A tryptophan on one helix marks the site where an antibody Fv was modelled against a response regulator receiver domain protein (CheY) from Rhodospirillum rubrum. Every structure and binding outcome described here was predicted by computer, and none was measured.

Target sequence: MTDTVNDQQSDLVLIVGENPITREVLSRWLSADGWMVIATDSGPKALTQAAERRPGVMLVDLDQPEAEGDETFARLRQIPAYAPRLLALLSHAPPARRQALRQVGVLGVFVKPIDLKSVSAFLGAPDGQESCR

Starting antibody: VH: EVQLVESGGGLVQPGGSLRLSCAASGFFVYLYEIHWVRKAPGKGLEWVARISTFEDDIRYADSVKGRFTISADTSKNTAYLQMNSLRAEDTAVYYCSRSTRRRGYTLDYWGQGTLVTVSS VL: DIQMTQSPSSLSASVGDRVTITCRASQDISSRLAWYQEKPGKAPKLLIYSASKLRSGVPSRFSGSRSGTDFTLTISSLQPEDFATYYCQQASSYPGTFGQGTKVEIK

Computed backbone of the complex, before any changes:
Amino acid sequence: MTDTVNDQQSDLVLIVGENPITREVLSRWLSADGWMVIATDSGPKALTQAAERRPGVMLVDLDQPEAEGDETFARLRQIPAYAPRLLALLSHAPPARRQALRQVGVLGVFVKPIDLKSVSAFLGAPDGQESCR
Amino acid sequence: EVQLVESGGGLVQPGGSLRLSCAASGFFVYLYEIHWVRKAPGKGLEWVARISTFEDDIRYADSVKGRFTISADTSKNTAYLQMNSLRAEDTAVYYCSRSTRRRGYTLDYWGQGTLVTVSS
Amino acid sequence: DIQMTQSPSSLSASVGDRVTITCRASQDISSRLAWYQEKPGKAPKLLIYSASKLRSGVPSRFSGSRSGTDFTLTISSLQPEDFATYYCQQASSYPGTFGQGTKVEIK
Repeated sequence: MTDTVNDQQSDLVLIVGENPITREVLSRWLSADGWMVIATDSGPKALTQAAERRPGVMLVDLDQPEAEGDETFARLRQIPAYAPRLLALLSHAPPARRQALRQVGVLGVFVKPIDLKSVSAFLGAPDGQESCR
Repeated sequence: EVQLVESGGGLVQPGGSLRLSCAASGFFVYLYEIHWVRKAPGKGLEWVARISTFEDDIRYADSVKGRFTISADTSKNTAYLQMNSLRAEDTAVYYCSRSTRRRGYTLDYWGQGTLVTVSS
Repeated sequence: DIQMTQSPSSLSASVGDRVTITCRASQDISSRLAWYQEKPGKAPKLLIYSASKLRSGVPSRFSGSRSGTDFTLTISSLQPEDFATYYCQQASSYPGTFGQGTKVEIK
């Protein structure tokens, strides 16, 4: 009976970032891939959405403001019975930064300019079952 | 709000042609897959055709291959079904619908349908 | 082509009844099964995707389940607006085959 993540919405993605163009481009792309998508422009709002909607995936743009991104990931771990797949988007990701992000549970790091197909490939199919076509 | 609106149905004689249109709004056709599905009188739903403009991929049901051509004009956000060599058994309400790239043939939004009648 | 055998072809039920409709796929389609509702003069409407996931805005009395290649749509307490024809569809591969439909009629 290890069902602590059964309440997560596995096909829901929360996008966090202040840049509205980045939010819109990612939202349109992931929606067309089959994801349900919600988006917000702040870390505090993201934590509220995570607690309420429990998205299975969170994609966080760390270029602005950078201090909020690391704290947001740390605070997500305090939400009871919640283990989303955490992805980060940023302009520069040297090895030390990648390691720090792994330490707070980030599974994927994507460097701008975004390769949208790479994000989709990393995420896989929204229903958890790969389409052959 | 996502909408699909079909047009171009009507009465046509066997051997004739019609072109159906599917005007989409609320999403970009080039990012999604557009399908045609039909329902003949007294029958169930039958999938007809699919176009993925992003992947440049087109598929047809065997019953319409060689007679029907699906296409899209991304600048008008519209898909089309050119139907040639029509037969009585092609009489149906024709729906356009869409799917996402990674959920296969799941059809999440449908238009209202347009009636095609093939009769002498 | 993957064949979808849907049963029953019709049923009669009263408001408040629990209704169950089944589909069997002729081969493994994983969970790539959708359920649609069709009312006369209206376009079909997606209810359930991925066998068991409820589409946003669909009442929680609708549910879907899978056991191997057998799939079930359940309406836990039938409402007047639920009298309609229901279709399953395998959404796994070309061609996206539909079941023959189940008409749910008022008793």

Numbering runs sequentially along each chain. Antibody residues are marked heavy or light, and unmarked residues belong to the target. At the outset, the heavy-chain loops covered the helical stretch from R28 to D33, including that tryptophan, W29, while the light chain reached Q129 and R133 in the target's C-terminal tail. Each mutant was built from, and compared with, the best design so far, called the incumbent.

The first mutant was heavy L31G + heavy R102T + heavy R103Q + light K53N. Heavy L31 had rested on R28 and W29, the CDR-H3 arginines had formed salt bridges with D33 and D11 respectively, and light K53 had grazed D11. Should these substitutions be adopted, the model predicted, the target would be held far more weakly. No reliable pose emerged, perhaps because two charge pairs were removed at once.

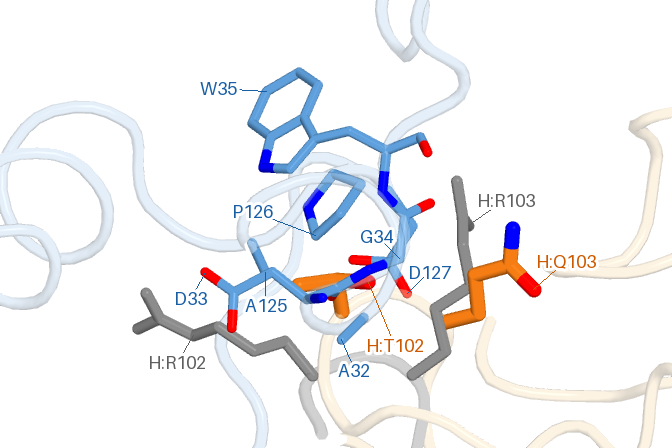
Heavy R102T and R103Q are overlaid on the earlier pose near D33 and G34, with old side chains gray, new ones orange and target residues blue. In every panel, a dashed line is a polar contact in that particular model; the text follows the consensus of the predictions, so the two can differ.

Next came heavy Y32W + heavy F54Y + heavy R102N + heavy G104I. The old aromatics had touched A32 (from CDR-H1) and W29 and K117 (from CDR-H2), heavy R102 had paired with D33, and heavy G104 had no lasting contact. Seemingly, this mutant's predicted affinity was higher, and it became the incumbent. Heavy W32 also covered S31, while heavy Y54 kept its predecessor's partners. Heavy N102 hydrogen-bonded to the D33 backbone, and both it and heavy I104 bonded to S131 through their own backbones. Catching the tail probably helped, though no substitution was tested alone.

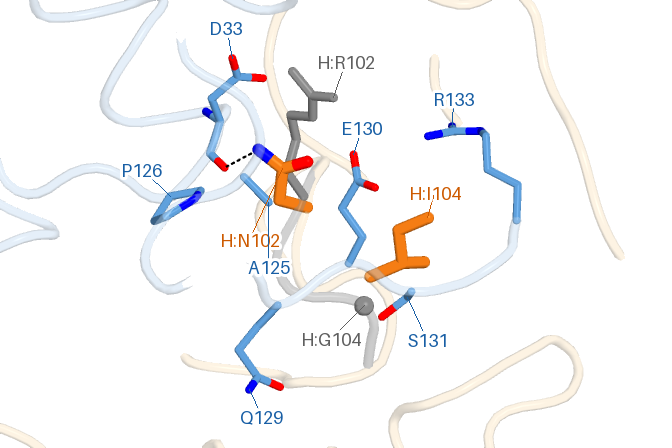
Heavy R102N and G104I are shown with D33, P126, S131 and R133.

Heavy R103K + heavy Y105V + light S92I + light Y94I altered both CDR3 loops. Heavy R103 had bonded to the G34 backbone and paired with D127, light S92 had shared a backbone bond with C132, and both tyrosines had skimmed the tail. The computed verdict was greatly reduced binding, with no trustworthy pose. Lysine keeps the charge but lacks arginine's broad hydrogen-bonding group, which may have mattered.

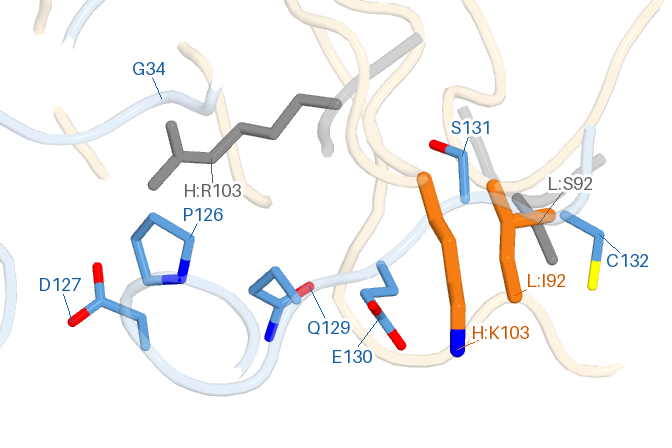
Heavy R103K and light S92I are overlaid on the earlier pose near G34, D127 and C132.

In heavy F28D + heavy R101Y + heavy I104G + light S92Y, the old residues had met R28, the helix, S131 and R133, and C132, respectively. Heavy R101 in particular had lain across W29 and A32 and formed a salt bridge with D33. With these changes, the antibody might well bind far less avidly, according to the prediction. The model could not place it with confidence, and the loss of that arginine was a plausible cause.

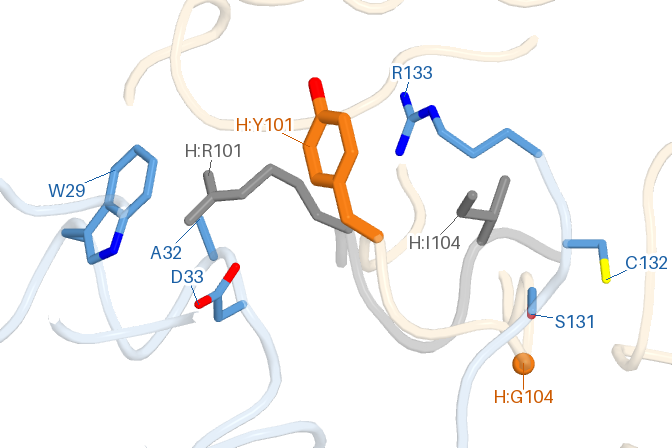
Heavy R101Y and I104G are overlaid on the earlier pose near W29, D33 and S131.

Heavy Y105M + light R32T + light R55Q replaced a tyrosine that brushed the tail, a CDR-L1 arginine bonded to the E130 backbone, and a CDR-L2 arginine without a steady partner. When this was tried, binding rose, per the model, and the mutant became the incumbent. Heavy M105 lay against C132 and light T32 against E130, while light Q55 stayed out of contact. The backbones of heavy M105 and heavy N102 now bonded to E130, and heavy R103 reached G128, although heavy-chain bonds to R133 disappeared. The smaller threonine may have let the tail settle along CDR-H3.

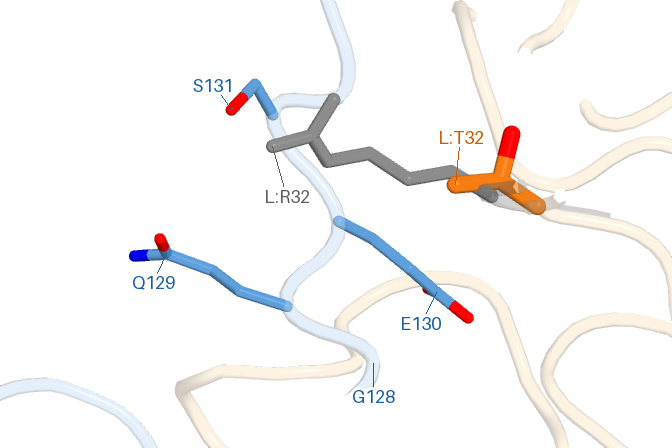
Light R32T is shown with the tail from G128 to S131.

Heavy W32L + heavy R103H + heavy M105K followed. The tryptophan had covered S31 and A32, the arginine had bonded to D11, G34 and D127, and the methionine had touched C132. Should this set be adopted, the predicted hold on the target would be much weaker. No dependable pose was found. Histidine probably could not span the arginine's partners, and lysine brought charge to a nonpolar contact.

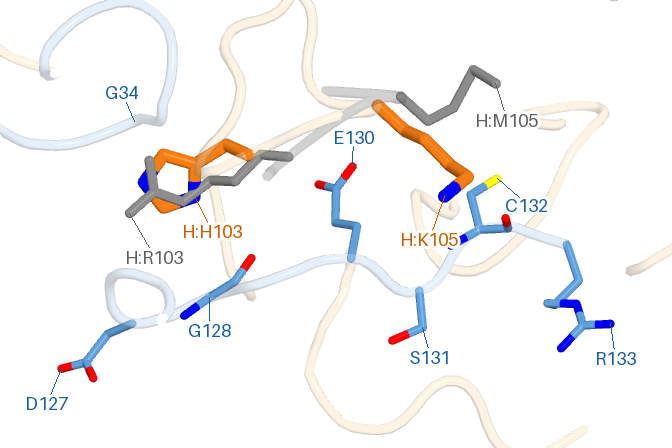
Heavy R103H and M105K are overlaid on the earlier pose near G34, D127 and C132.

Heavy F28D + heavy E33N + light S93E revisited the CDR-H1 phenylalanine lying against R28. Heavy E33 no longer had a stable contact, and light S93 only grazed the tail. Seemingly, the computed affinity exceeded the incumbent's, and all three substitutions were carried forward. Heavy D28 stayed against R28 and added a salt bridge, the likeliest explanation, since the other new residues made little or no contact. The same aspartate had appeared in a losing mutant, showing how companions can obscure a substitution's effect.

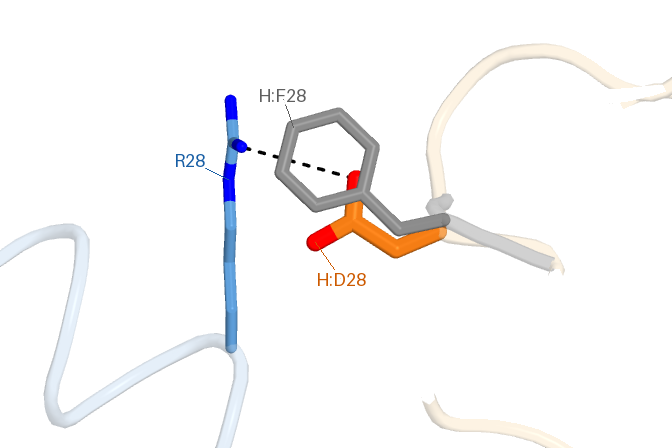
Heavy F28D is shown beside the target's R28.

Heavy Y54F + heavy N102L + light S92Q changed a tyrosine now hydrogen-bonded to K117, an asparagine bonded to the D33 backbone, and a serine at the tail's edge. The model's verdict was sharply reduced binding. Heavy F54 and heavy L102 still packed against the target, but neither side chain could supply its predecessor's hydrogen bond. Those losses apparently outweighed a new backbone bond between light Q92 and C132.

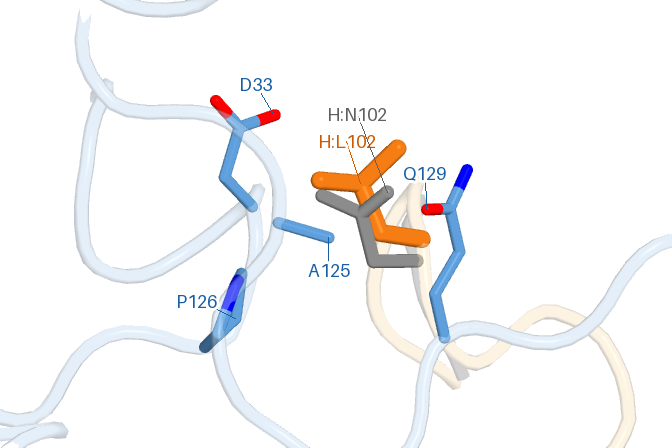
Heavy N102L is shown with D33, A125 and P126.

Heavy M105R + heavy T106Y + light A91R concerned the residues around E130, which heavy M105 and heavy T106 had hydrogen-bonded and light A91 had touched. With this trio, the modelled antibody might well bind much less avidly. The pose shifted, both new heavy residues lost steady contact, and light R91 merely brushed C132. Arginine might seem a natural partner for glutamate, but three bulkier side chains probably crowded E130 out.

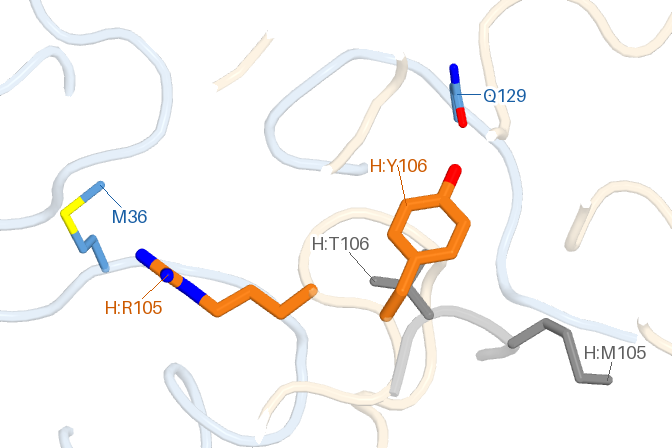
Heavy M105R and T106Y are shown near M36 and Q129, with the old antibody overlaid on the new pose.

Heavy L31Q + light S50T + light K53S replaced the leucine on R28 and W29, a serine skimming G128, and a CDR-L2 lysine now paired with D127. On trying this mutant, the model showed a steep drop in binding. Light T50 settled on G128, but heavy Q31 only grazed the helix and light S53 had no partner. Giving up both a hydrophobic contact and a salt bridge was the likely cost.

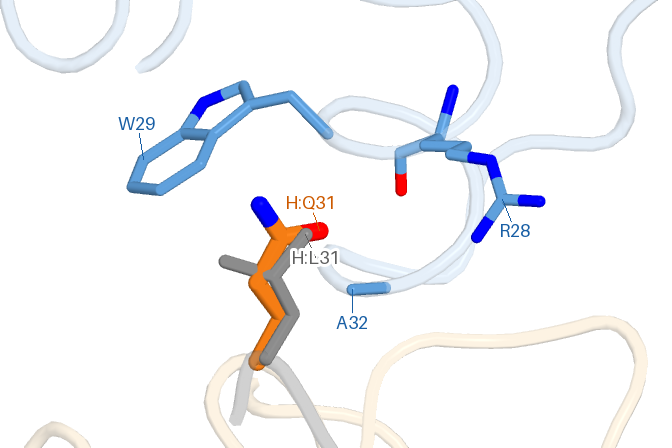
Heavy L31Q is shown with R28, W29 and A32.

Heavy D28W + heavy L31W + heavy T100M enlarged three residues facing the helix, which had touched R28, R28 and W29, and A32 and G34, respectively. Should these be adopted, the target would be held far more weakly, by the model's estimate. The tryptophans additionally reached V25 and L116, and the methionine kept the threonine's partners. However, the R28 salt bridge vanished, as did heavy R101's packing on D33 and heavy R103's bond to G34. The extra bulk may have unsettled CDR-H3.

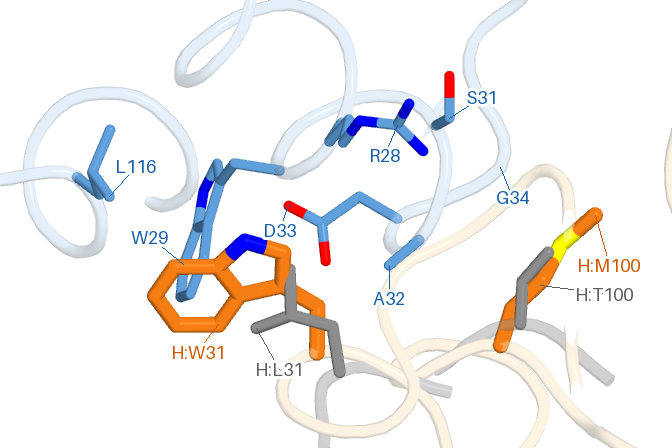
Heavy L31W and T100M are shown with R28, W29, G34 and L116.

In heavy I104T + light T32N + light E93Y, the isoleucine had bonded to E130 through its backbone, the threonine had touched E130, and the glutamate had skimmed C132. Seemingly, predicted affinity was about the same, so the incumbent stayed. Both E130 contacts survived, consistent with a backbone bond tolerating a different side chain. Light Y93 lay against R133 and its neighbours gained backbone bonds there, with no evident benefit.

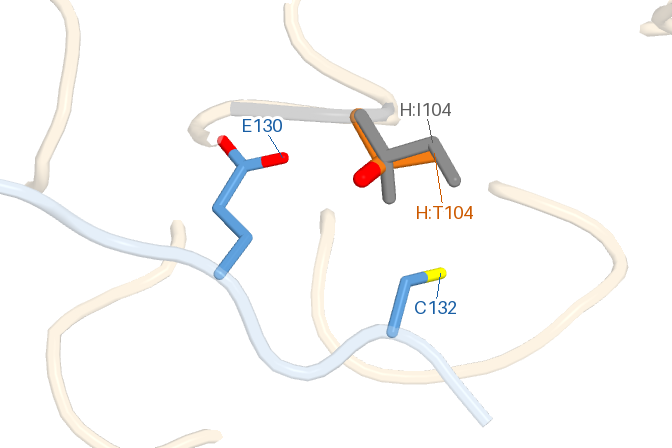
Heavy I104T is shown with E130 and C132.

Heavy N102H + heavy T106H + light S92F put rings in place of two residues bonded to E130 and a serine at the tail's edge. The predicted verdict was much poorer binding. Heavy H102 bonded to D33 but left A125, P126 and E130, heavy H106 lost contact, and light F92 only brushed the tail. Heavy R103 also lost its bonds to G34 and D127, suggesting that the rings disrupted the loop's fit.

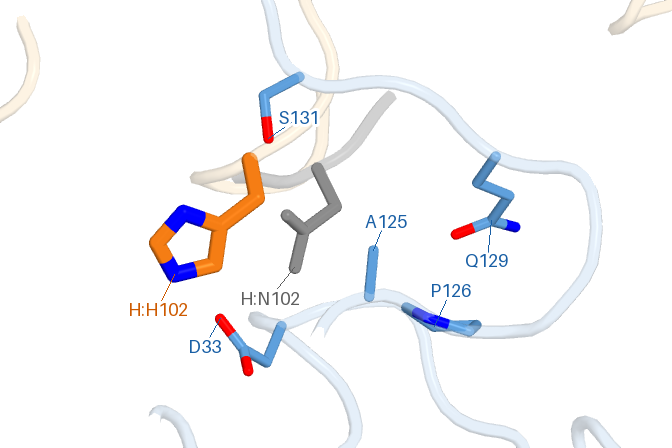
Heavy N102H is shown with D33, A125 and P126.

Heavy E55T + heavy R101A + light Y94F changed a CDR-H2 glutamate without steady contacts, the arginine on W29 and D33, and a tyrosine against C132 and R133. With them, the prediction ran, the antibody might well bind far less avidly. No credible pose resulted. The other two changes were peripheral or conservative, so suspicion fell mainly on truncating heavy R101.

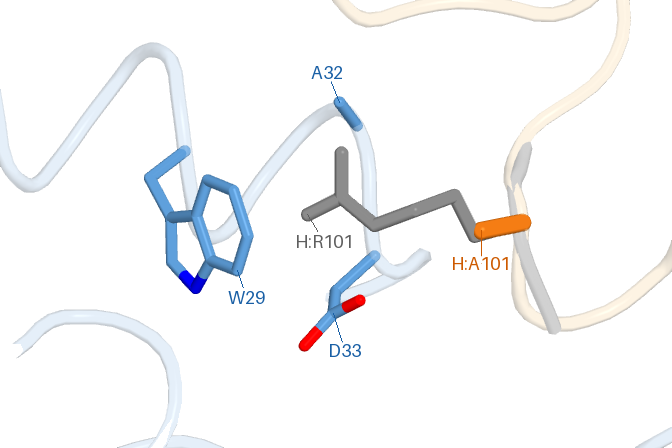
Heavy R101A is overlaid on the earlier pose near W29, A32 and D33.

Heavy Y54V + heavy R101N + heavy N102D + heavy R103N replaced the tyrosine on W29 and K117 and the CDR-H3 segment linking helix to tail. When it was tried, modelled binding fell steeply and the pose was left uncertain. Removing two positive charges and adding a negative one probably suited the acidic D33, D127 and E130 poorly.

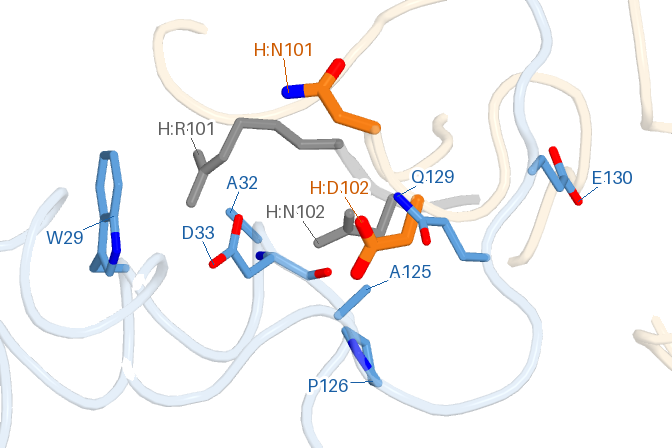
Heavy R101N and N102D are overlaid on the earlier pose near W29, D33 and E130.

Heavy D28L + heavy Y54R + light A91P altered the partners of R28, of W29 and K117, and of E130, respectively. Should they be adopted, the target would be expected to be held more weakly. Heavy L28 only grazed R28, and light P91 left E130. Heavy R54 formed a salt bridge with D33 but abandoned K117, while heavy R101 came away from W29. The new arginine may have competed with the established one.

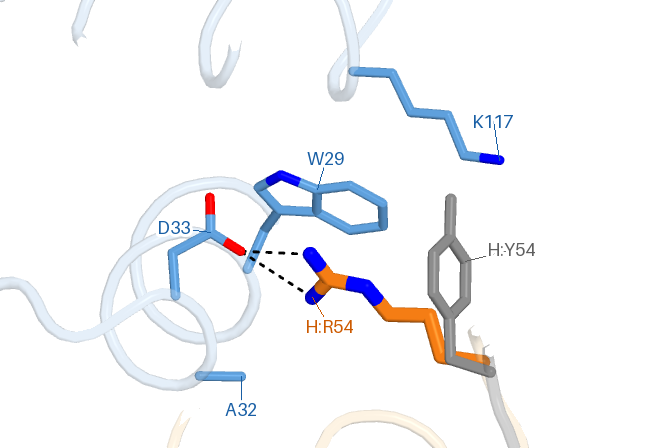
Heavy Y54R is shown with W29, D33 and K117.

The best design overall was therefore the seventh mutant, with a confidently modelled interface and far better predicted binding than the start. It carried heavy F28D + Y32W + E33N + F54Y + R102N + G104I + Y105M and light R32T + R55Q + S93E.

Final antibody: VH: EVQLVESGGGLVQPGGSLRLSCAASGFDVYLWNIHWVRKAPGKGLEWVARISTYEDDIRYADSVKGRFTISADTSKNTAYLQMNSLRAEDTAVYYCSRSTRNRIMTLDYWGQGTLVTVSS VL: DIQMTQSPSSLSASVGDRVTITCRASQDISSTLAWYQEKPGKAPKLLIYSASKLQSGVPSRFSGSRSGTDFTLTISSLQPEDFATYYCQQASEYPGTFGQGTKVEIK

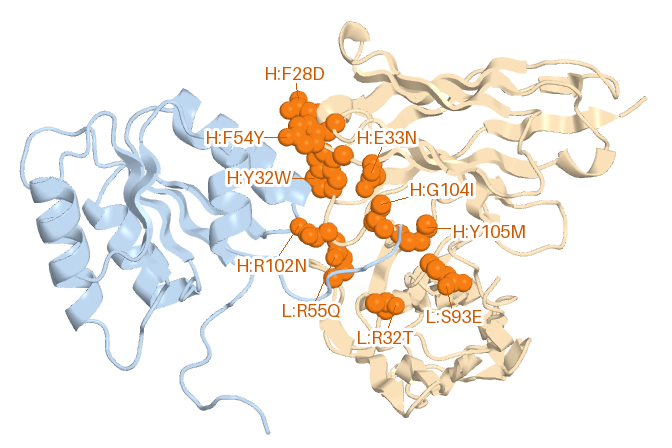
The final complex is shown with the target pale blue, the antibody pale orange and the substituted side chains as orange spheres.

Because substitutions always came in groups, the preferences at individual positions remain inferences. On the helix, the predictions favor arginine at heavy 101, lying across W29 and pairing with D33. Around it they favor aspartate at heavy 28 opposite R28, a medium hydrophobe at heavy 31, tryptophan at heavy 32, and tyrosine at heavy 54, whose ring meets W29 while its hydroxyl can reach K117.

Along the tail, they favor asparagine at heavy 102, arginine at heavy 103, methionine at heavy 105 against C132, and lysine at light 53 opposite D127. E130 appears best held by CDR-H3 backbone bonds, with compact side chains at heavy 106, light 32 and light 91. Heavy 104 and light 93 allow some variation. The predictions disfavor replacing heavy R101 or heavy R103, crowding E130, and trading established hydrogen bonds or salt bridges for hydrophobic bulk.